# Substitutions in a minibinder against a cobalamin biosynthesis protein

The binder covered a surface of helices and an adjoining strand on a cobalamin biosynthesis protein from Arsenicicoccus dermatophilus, possibly a single domain of it. The helices offered alanine, leucine and proline side chains bordered by aromatic and charged residues, and the strand offered backbone hydrogen bonds. All structures and effects on binding described here were computed, not measured.

Target sequence: MDELVVGVGTRAGIDPEVVWALVDDLRDGREVTAVVTSERKATEPAVLALAAYLGASLQVYADEELTGQPVAEPSERVTRLVGVPSVAEAAVLAAGAEVLARGRCPTATAVLGRRVVSLG

Starting binder (94 residues): SRRRRERIRRLMGELALELYEVLKDKLSERVVIVLVGFYVAQVFKMDPKGVNFNFRGSPEIIERIIERPEDYLDEEVARKIRELLERYRKKVEQ

Computed backbone of the complex, before any changes:
């Protein structure tokens, strides 16, 4: 059985509704069970609000867990963006999910992932 | 219905934001995050174990906080939270 997760990275002070709209577009009506992000980004109110908005758990990874992820390269465009896209993808990979889709706006990046859920 | 589910999602997100505003600057970031998730789950009657705002590798801290959340709140903050939760419970009933 598979579940959907969303990795996010946002600029400080982003309007939470911008993040909701970005994620709603990616998930396309499907249920997301977890929002995944870095410890440093987890204190952004927009990230907390997104997890609540989705009715999802919020799973927070330490920065060293994210830097160890095999992101093929630190995306040549990541340094030009407003500083967040590798966190979103790295968190999805750290959660054991495969990347399904990516979305971004000037202030946020979201990555939709899919992972296998253990039988409980 | 789809329209009701969308309304509930917005209320959950809005409550999380208001809880953050009440709790920020009063407590450590980890405690704030855990309490926000705890109170949202309480108002919307979600299973607290199914909705966990957690830090990987720190389950003992989360369990301690949710076992006695009032231990982290001074009287003024606790009153503000009670008023806020009651307001949202009424919104959910409408």
């Amino acid at each position: 059985m598979d579940e959907l997760v969303v990795g996010v990275g946002t600029r400080a002070g982003i309007d939470p509704e911008v993040v909701w709209a970005l994620v709603d577009d990616l998930r396309d009506g499907r249920e997301v069970t977890a929002v995944v992000t870095s410890e440093r980004k987890a204190t952004e109110p927009a990230v907390l609000a997104l997890a609540a908005y989705l009715g999802a758990s919020l799973q927070v990874y330490a920065d060293e867990e994210l830097t160890g992820q095999p992101v093929a390269e630190p995306s040549e465009r990541v340094t030009r963006l407003v500083g967040v896209p590798s966190v979103a993808e790295a968190a999805v990979l750290a959660a054991g999910a495969e990347v399904l889709a990516r979305g971004r706006c000037p202030t946020a990046t979201a990555v939709l992932g899919r992972r296998v859920v253990s039988l409980g | 219905s789809r329209r009701r589910r969308e309304r509930i999602r917005r209320l959950m997100g809005e409550l999380a934001l208001e809880l953050y505003e009440v709790l920020k600057d009063k407590l450590s970031e980890r405690v704030v995050i855990v309490l926000v998730g705890f109170y949202v789950a309480q108002v919307f009657k979600m299973d607290p174990k199914g909705v966990n705002f957690n830090f990987r590798g720190s389950p003992e801290i989360i369990e301690r906080i949710i076992e006695r959340p009032e231990d982290y709140l001074d009287e003024e903050v606790a009153r503000k939270i009670r008023e806020l939760l009651e307001r949202y419970r009424k919104k959910v009933e409408q």

Each mutant was made from the best design so far and compared with it. Substitutions refer to the binder, and their contact partners to the target.

## R10M, A16I, I33Q and F53R

In the binder's first helix, R10 formed a salt bridge with E17 and lay against W20, while A16 grazed L48, A49 and A52. I33, in the second helix, met A42, T43 and L48, and the loop residue F53 met L48, A51 and L58. Predicted binding was far weaker, and no reliable complex emerged. Polar side chains on a hydrophobic patch may have contributed, as may the loss of a charge partner for E17.

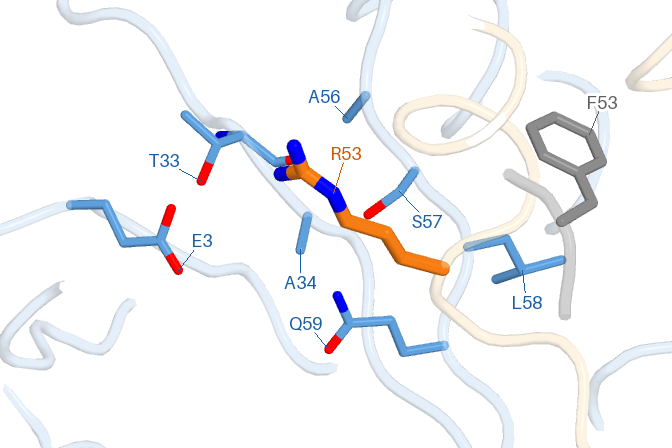
F53R near target A56, S57 and L58, with the mutant overlaid on the earlier pose (old side chain gray, new orange, target blue). Dashes in these pictures mark polar contacts in a single prediction; only those that persist from model to model count as bonds in the text.

## N52Q, N54G, F55R and R87K

The loop backbone hydrogen-bonded to the target strand, N52 to L58 and N54 to L58 and V60. F55 rested on E39 and V60, whereas R87, in the fourth helix, made no lasting contact. This mutant scored far below the starting design. Q52 and G54 still bonded to the strand, but R55 only brushed E65, and binder F53 moved from A51 and L58 to V60. The shifted loop may have fitted less well.

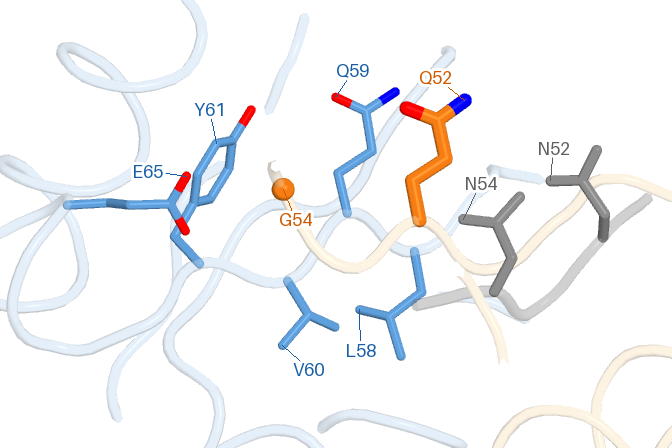
N52Q and N54G beside target L58, Q59 and V60, with the old binder overlaid on the new pose.

## F55T

Here the ring lying on E39 and V60 was the only side chain replaced. Predicted affinity was much lower. T55 reached V60 but not E39, and binder R56 lost its packing against Y61. Threonine was probably too small to support this end of the loop.

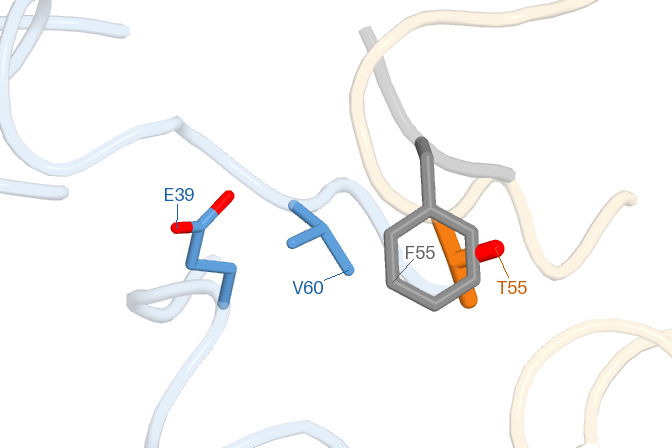
F55T with target E39 and V60.

## A16L, L17R, E29R and R56K

Next to the lightly engaged A16, L17 sat against P16, P45 and A49. E29, in the second helix, touched T43. The loop's R56 bonded to the V60 backbone, lay on Y61 and paired with E65. The mutant was predicted to bind far worse and could not be placed with confidence. A charge in the nonpolar site of L17 was one plausible cause.

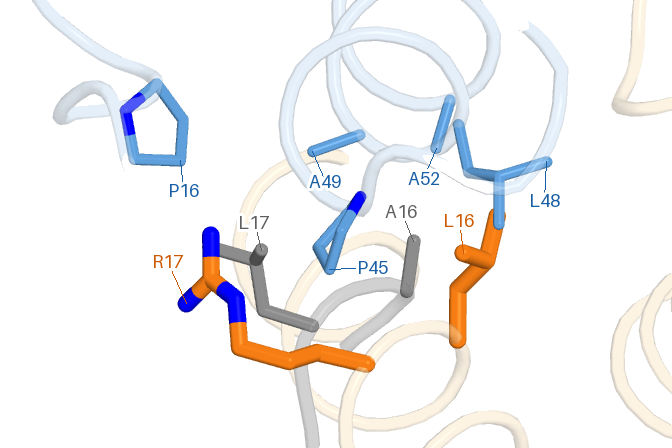
L17R and A16L near target P16, P45, L48 and A49.

## L17Y

This substitution changed only the leucine between P16, P45 and A49. The result was expected to be a much weaker binder, with no dependable pose. The site probably suited leucine's size and shape better than a rigid ring with a polar hydroxyl.

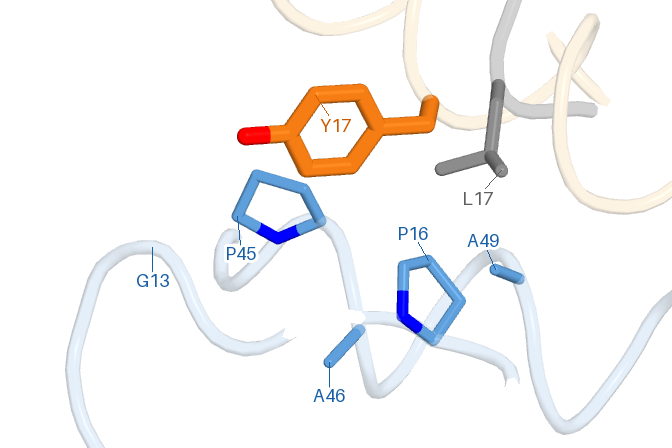
L17Y among target P16, P45, A46 and A49.

## R9L, R10L, L17M and V40M

R9, in the first helix, lay on Y53 near the like-charged R27, and R10 engaged E17 and W20. L17 occupied its nonpolar site, and V40, in the second helix, touched A52. Predicted affinity fell sharply, and the binder's position became uncertain. Any relief of repulsion from R27 was apparently outweighed by the other effects.

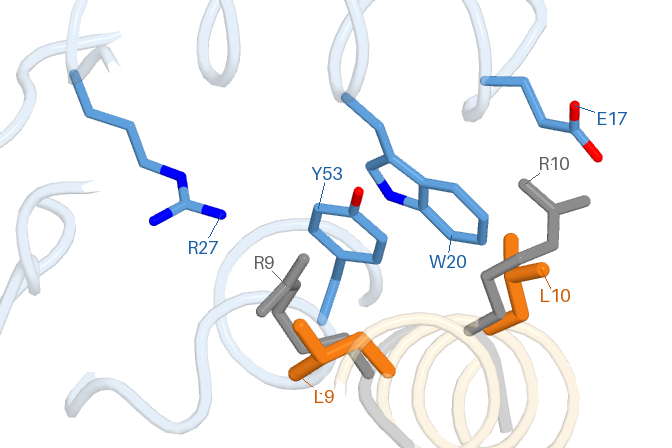
R9L and R10L near target E17, W20, R27 and Y53, with the mutant overlaid on the earlier pose.

## R10S, E29T, V40M and F53Y

The original residues contacted E17 and W20 (R10), T43 (E29), A52 (V40) and the patch around L58 (F53). The mutant scored far below the best design so far and lacked a credible pose. Methionine may have crowded A52, although V40M was never tried alone.

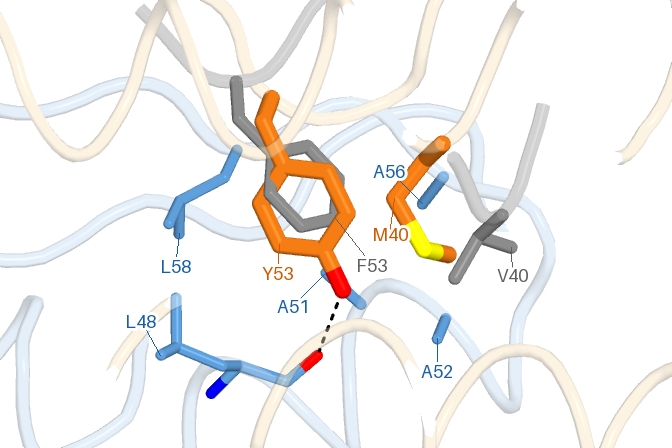
F53Y and V40M near target L48, A51, A52 and L58.

## S28P, I33M, F53M and N54G

S28, in a loop, had no persistent partner. I33 and F53 shared L48, and N54 bonded to the strand. Predicted binding was much weaker. With no trustworthy complex to examine, contacts could not explain the loss.

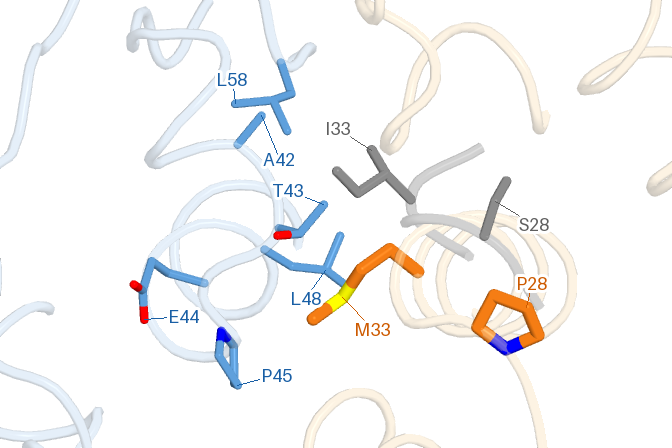
I33M and S28P near target A42, T43, P45 and L48.

## V40I, F53M, N54Y and R56V

V40 and F53 covered A52 and the neighbouring hydrophobic patch, while N54 and R56 followed the strand. This mutant was predicted to bind far worse, with no well-defined placement. Valine could not have kept the salt bridge to E65, which may have been part of the cost.

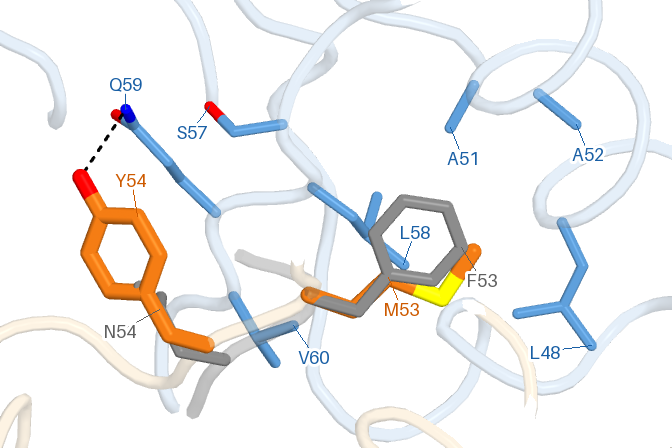
F53M and N54Y near target A51, L58, Q59 and V60.

## E14R

E14, in the first helix, made only glancing contact with W20. The mutant scored above the starting design and became the best design so far. R14 formed a salt bridge with E17, so the gain probably came from replacing a like charge with a complementary one. The loop also adjusted: binder G50 bonded to the S57 backbone, N52 released L58, and F55 left E39, a contact that thus seemed dispensable.

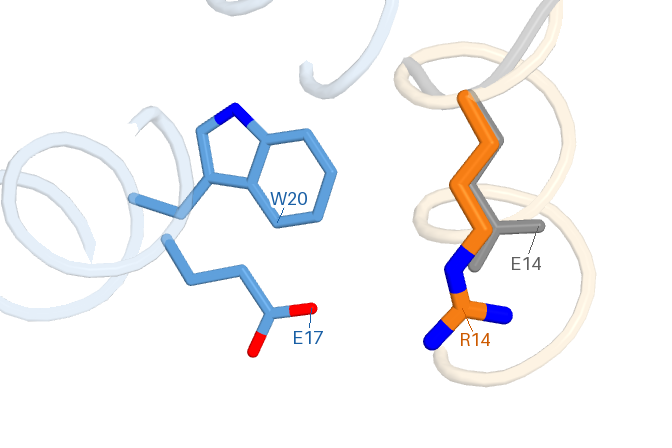
E14R with target E17 and W20.

## N54F

In the E14R design, N54 only skimmed L58, Q59 and V60. Predicted affinity was essentially unchanged, and the substitution was not kept. F54 settled against Q59, while binder R30 lost its salt bridge to E39, so the effects may have cancelled.

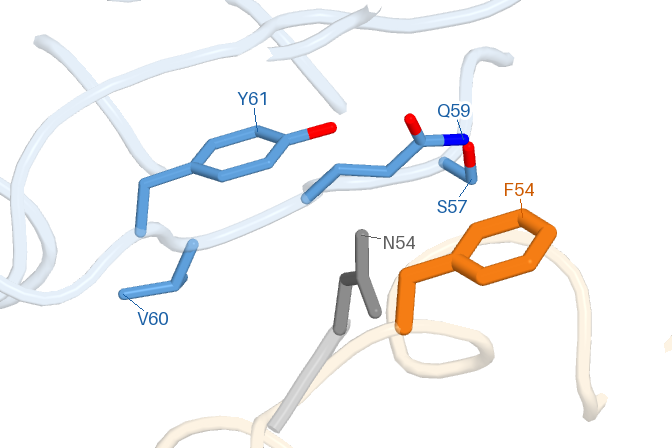
N54F beside target S57, Q59, V60 and Y61.

## R9I, Y20F, V36I and F53L

R9 lay on Y53, and Y20, also in the first helix, covered P45 and L48. V36, in the second helix, had no regular partner, and F53 now only grazed L58. The mutant was expected to be a far weaker binder and yielded no reliable pose. Most of these changes were chemically mild, and the contacts did not reveal the cause.

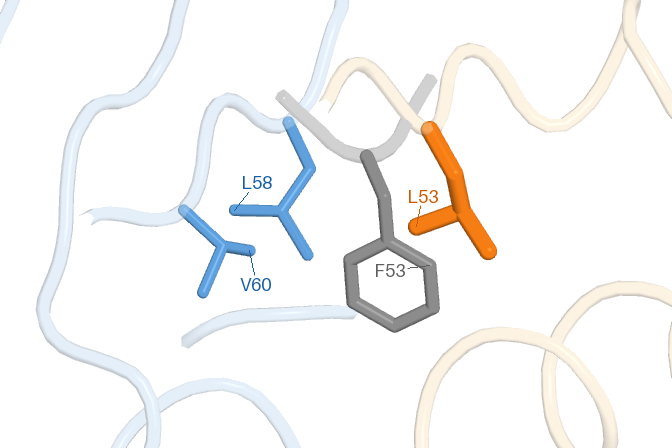
F53L near target L58 and V60.

## M12R, E29P, I33M and N54G

M12, in the first helix, touched A52. E29 met T43, I33 met A42 and L48, and N54 remained loosely associated with the strand. Predicted binding was stronger, and all four substitutions were carried forward with E14R.

R12 lay against A52 and Y53 and hydrogen-bonded to their backbone, plausibly capping the end of that target helix. P29 retained T43, and proline often suits a helix's start. The longer M33 spanned A42, T43, L48 and L58, and G54 bonded to the L58 backbone. No substitution could be credited alone. I33M and N54G had also appeared together with S28P and F53M in a much lower-scoring mutant, so context evidently mattered.

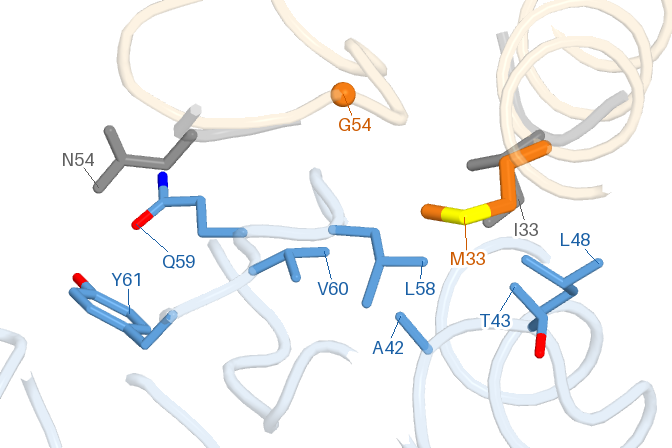
I33M and N54G with target A42, T43, L48, L58 and V60.

## G13A

G13, in the first helix, faced W20, A49, A52 and Y53 with little contact. The mutant scored about level with the best design so far and was not retained. A13 packed against W20, A49 and Y53, and binder E6 hydrogen-bonded to Y53 but approached the like-charged D24. Binder R10, R12 and V40 lost packing on W20, Y53 and A52, respectively, suggesting an even trade.

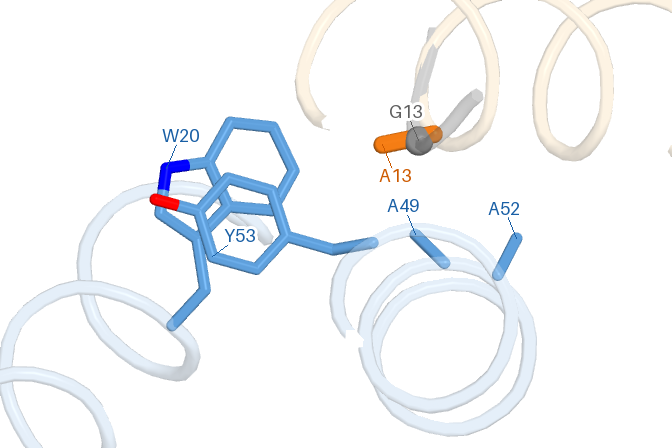
G13A facing target W20, A49, A52 and Y53.

## G13F

The same lightly engaged glycine was replaced by a large ring. Predicted affinity stayed about the same, so glycine remained. F13 reached P16, E17, W20, A49 and Y53, while binder E6 engaged Y53 and A16 met A49. However, R14 lost its salt bridge and R12 its packing on Y53. Added bulk again seemed to displace existing contacts.

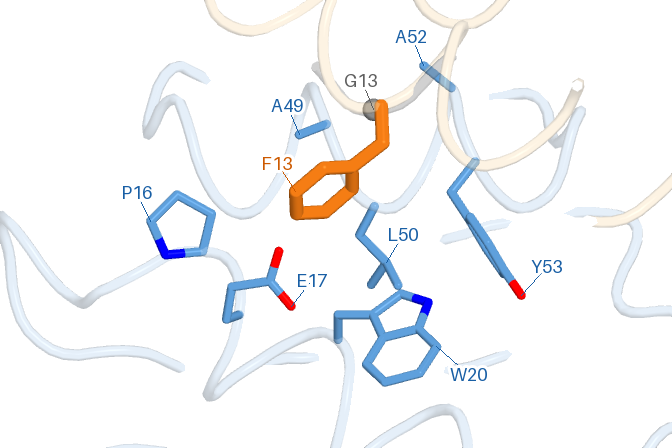
F13, introduced by G13F, among target P16, E17, W20, A49 and Y53.

## R10H, V51L, F53A and G54S

R10 engaged E17 and W20. In the loop, V51 brushed G55, A56 and S57, F53 covered A51, A52 and L58, and G54 bonded to L58. The mutant was predicted to bind about equally well and was not adopted. H10 lay on W20 and Y53, L51 on G55 and A53 on L58, while S54 bonded to the backbone of L58 and V60. These contacts may have offset the lost salt bridge and ring. Neither R10 nor F53 was therefore indispensable in this background.

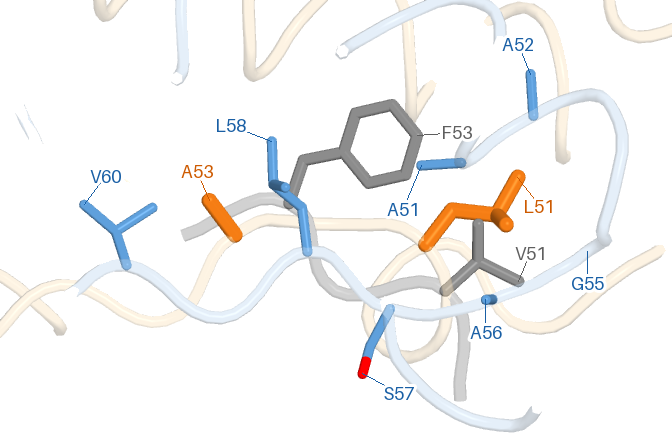
F53A and V51L near target A51, G55, S57 and L58.

## The final design and what the target favors

The best design overall carried M12R, E14R, E29P, I33M and N54G. It scored far above the starting design, and its interface was predicted with confidence.

Final binder: SRRRRERIRRLRGRLALELYEVLKDKLSPRVVMVLVGFYVAQVFKMDPKGVNFGFRGSPEIIERIIERPEDYLDEEVARKIRELLERYRKKVEQ

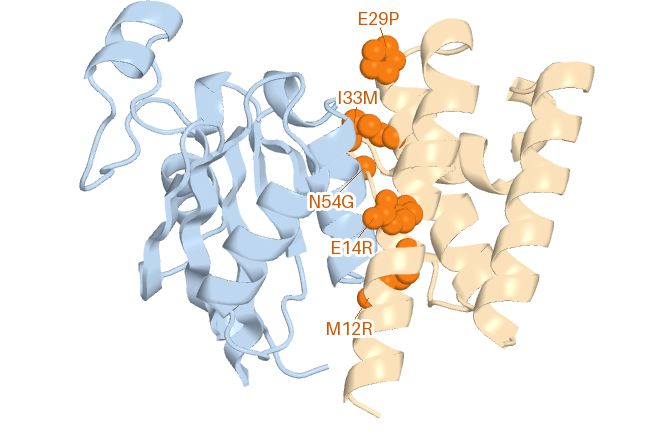
The final complex, with the target pale blue, the binder pale orange and the side chains changed from the start as orange spheres.

The predictions favored a hydrophobic centre, with binder L17 against P16, P45 and A49, Y20 over P45 and L48, M33 reaching from A42 to L58, and V40 on A52. At its edge they favored arginine at binder position 14, opposite E17, the only gain traced to a single substitution. R12 against the backbone of A52 and Y53 and P29 beside T43 were supported only as part of a group.

Along the target strand, the favored arrangement was backbone hydrogen bonding to L58, with binder F55 on V60 and R56 paired with E65. Binder positions 13 and 54 accepted both small and aromatic residues, but extra bulk brought no predicted gain. The clearest changes to avoid were tyrosine at position 17 and threonine at position 55, each of which alone greatly weakened predicted binding.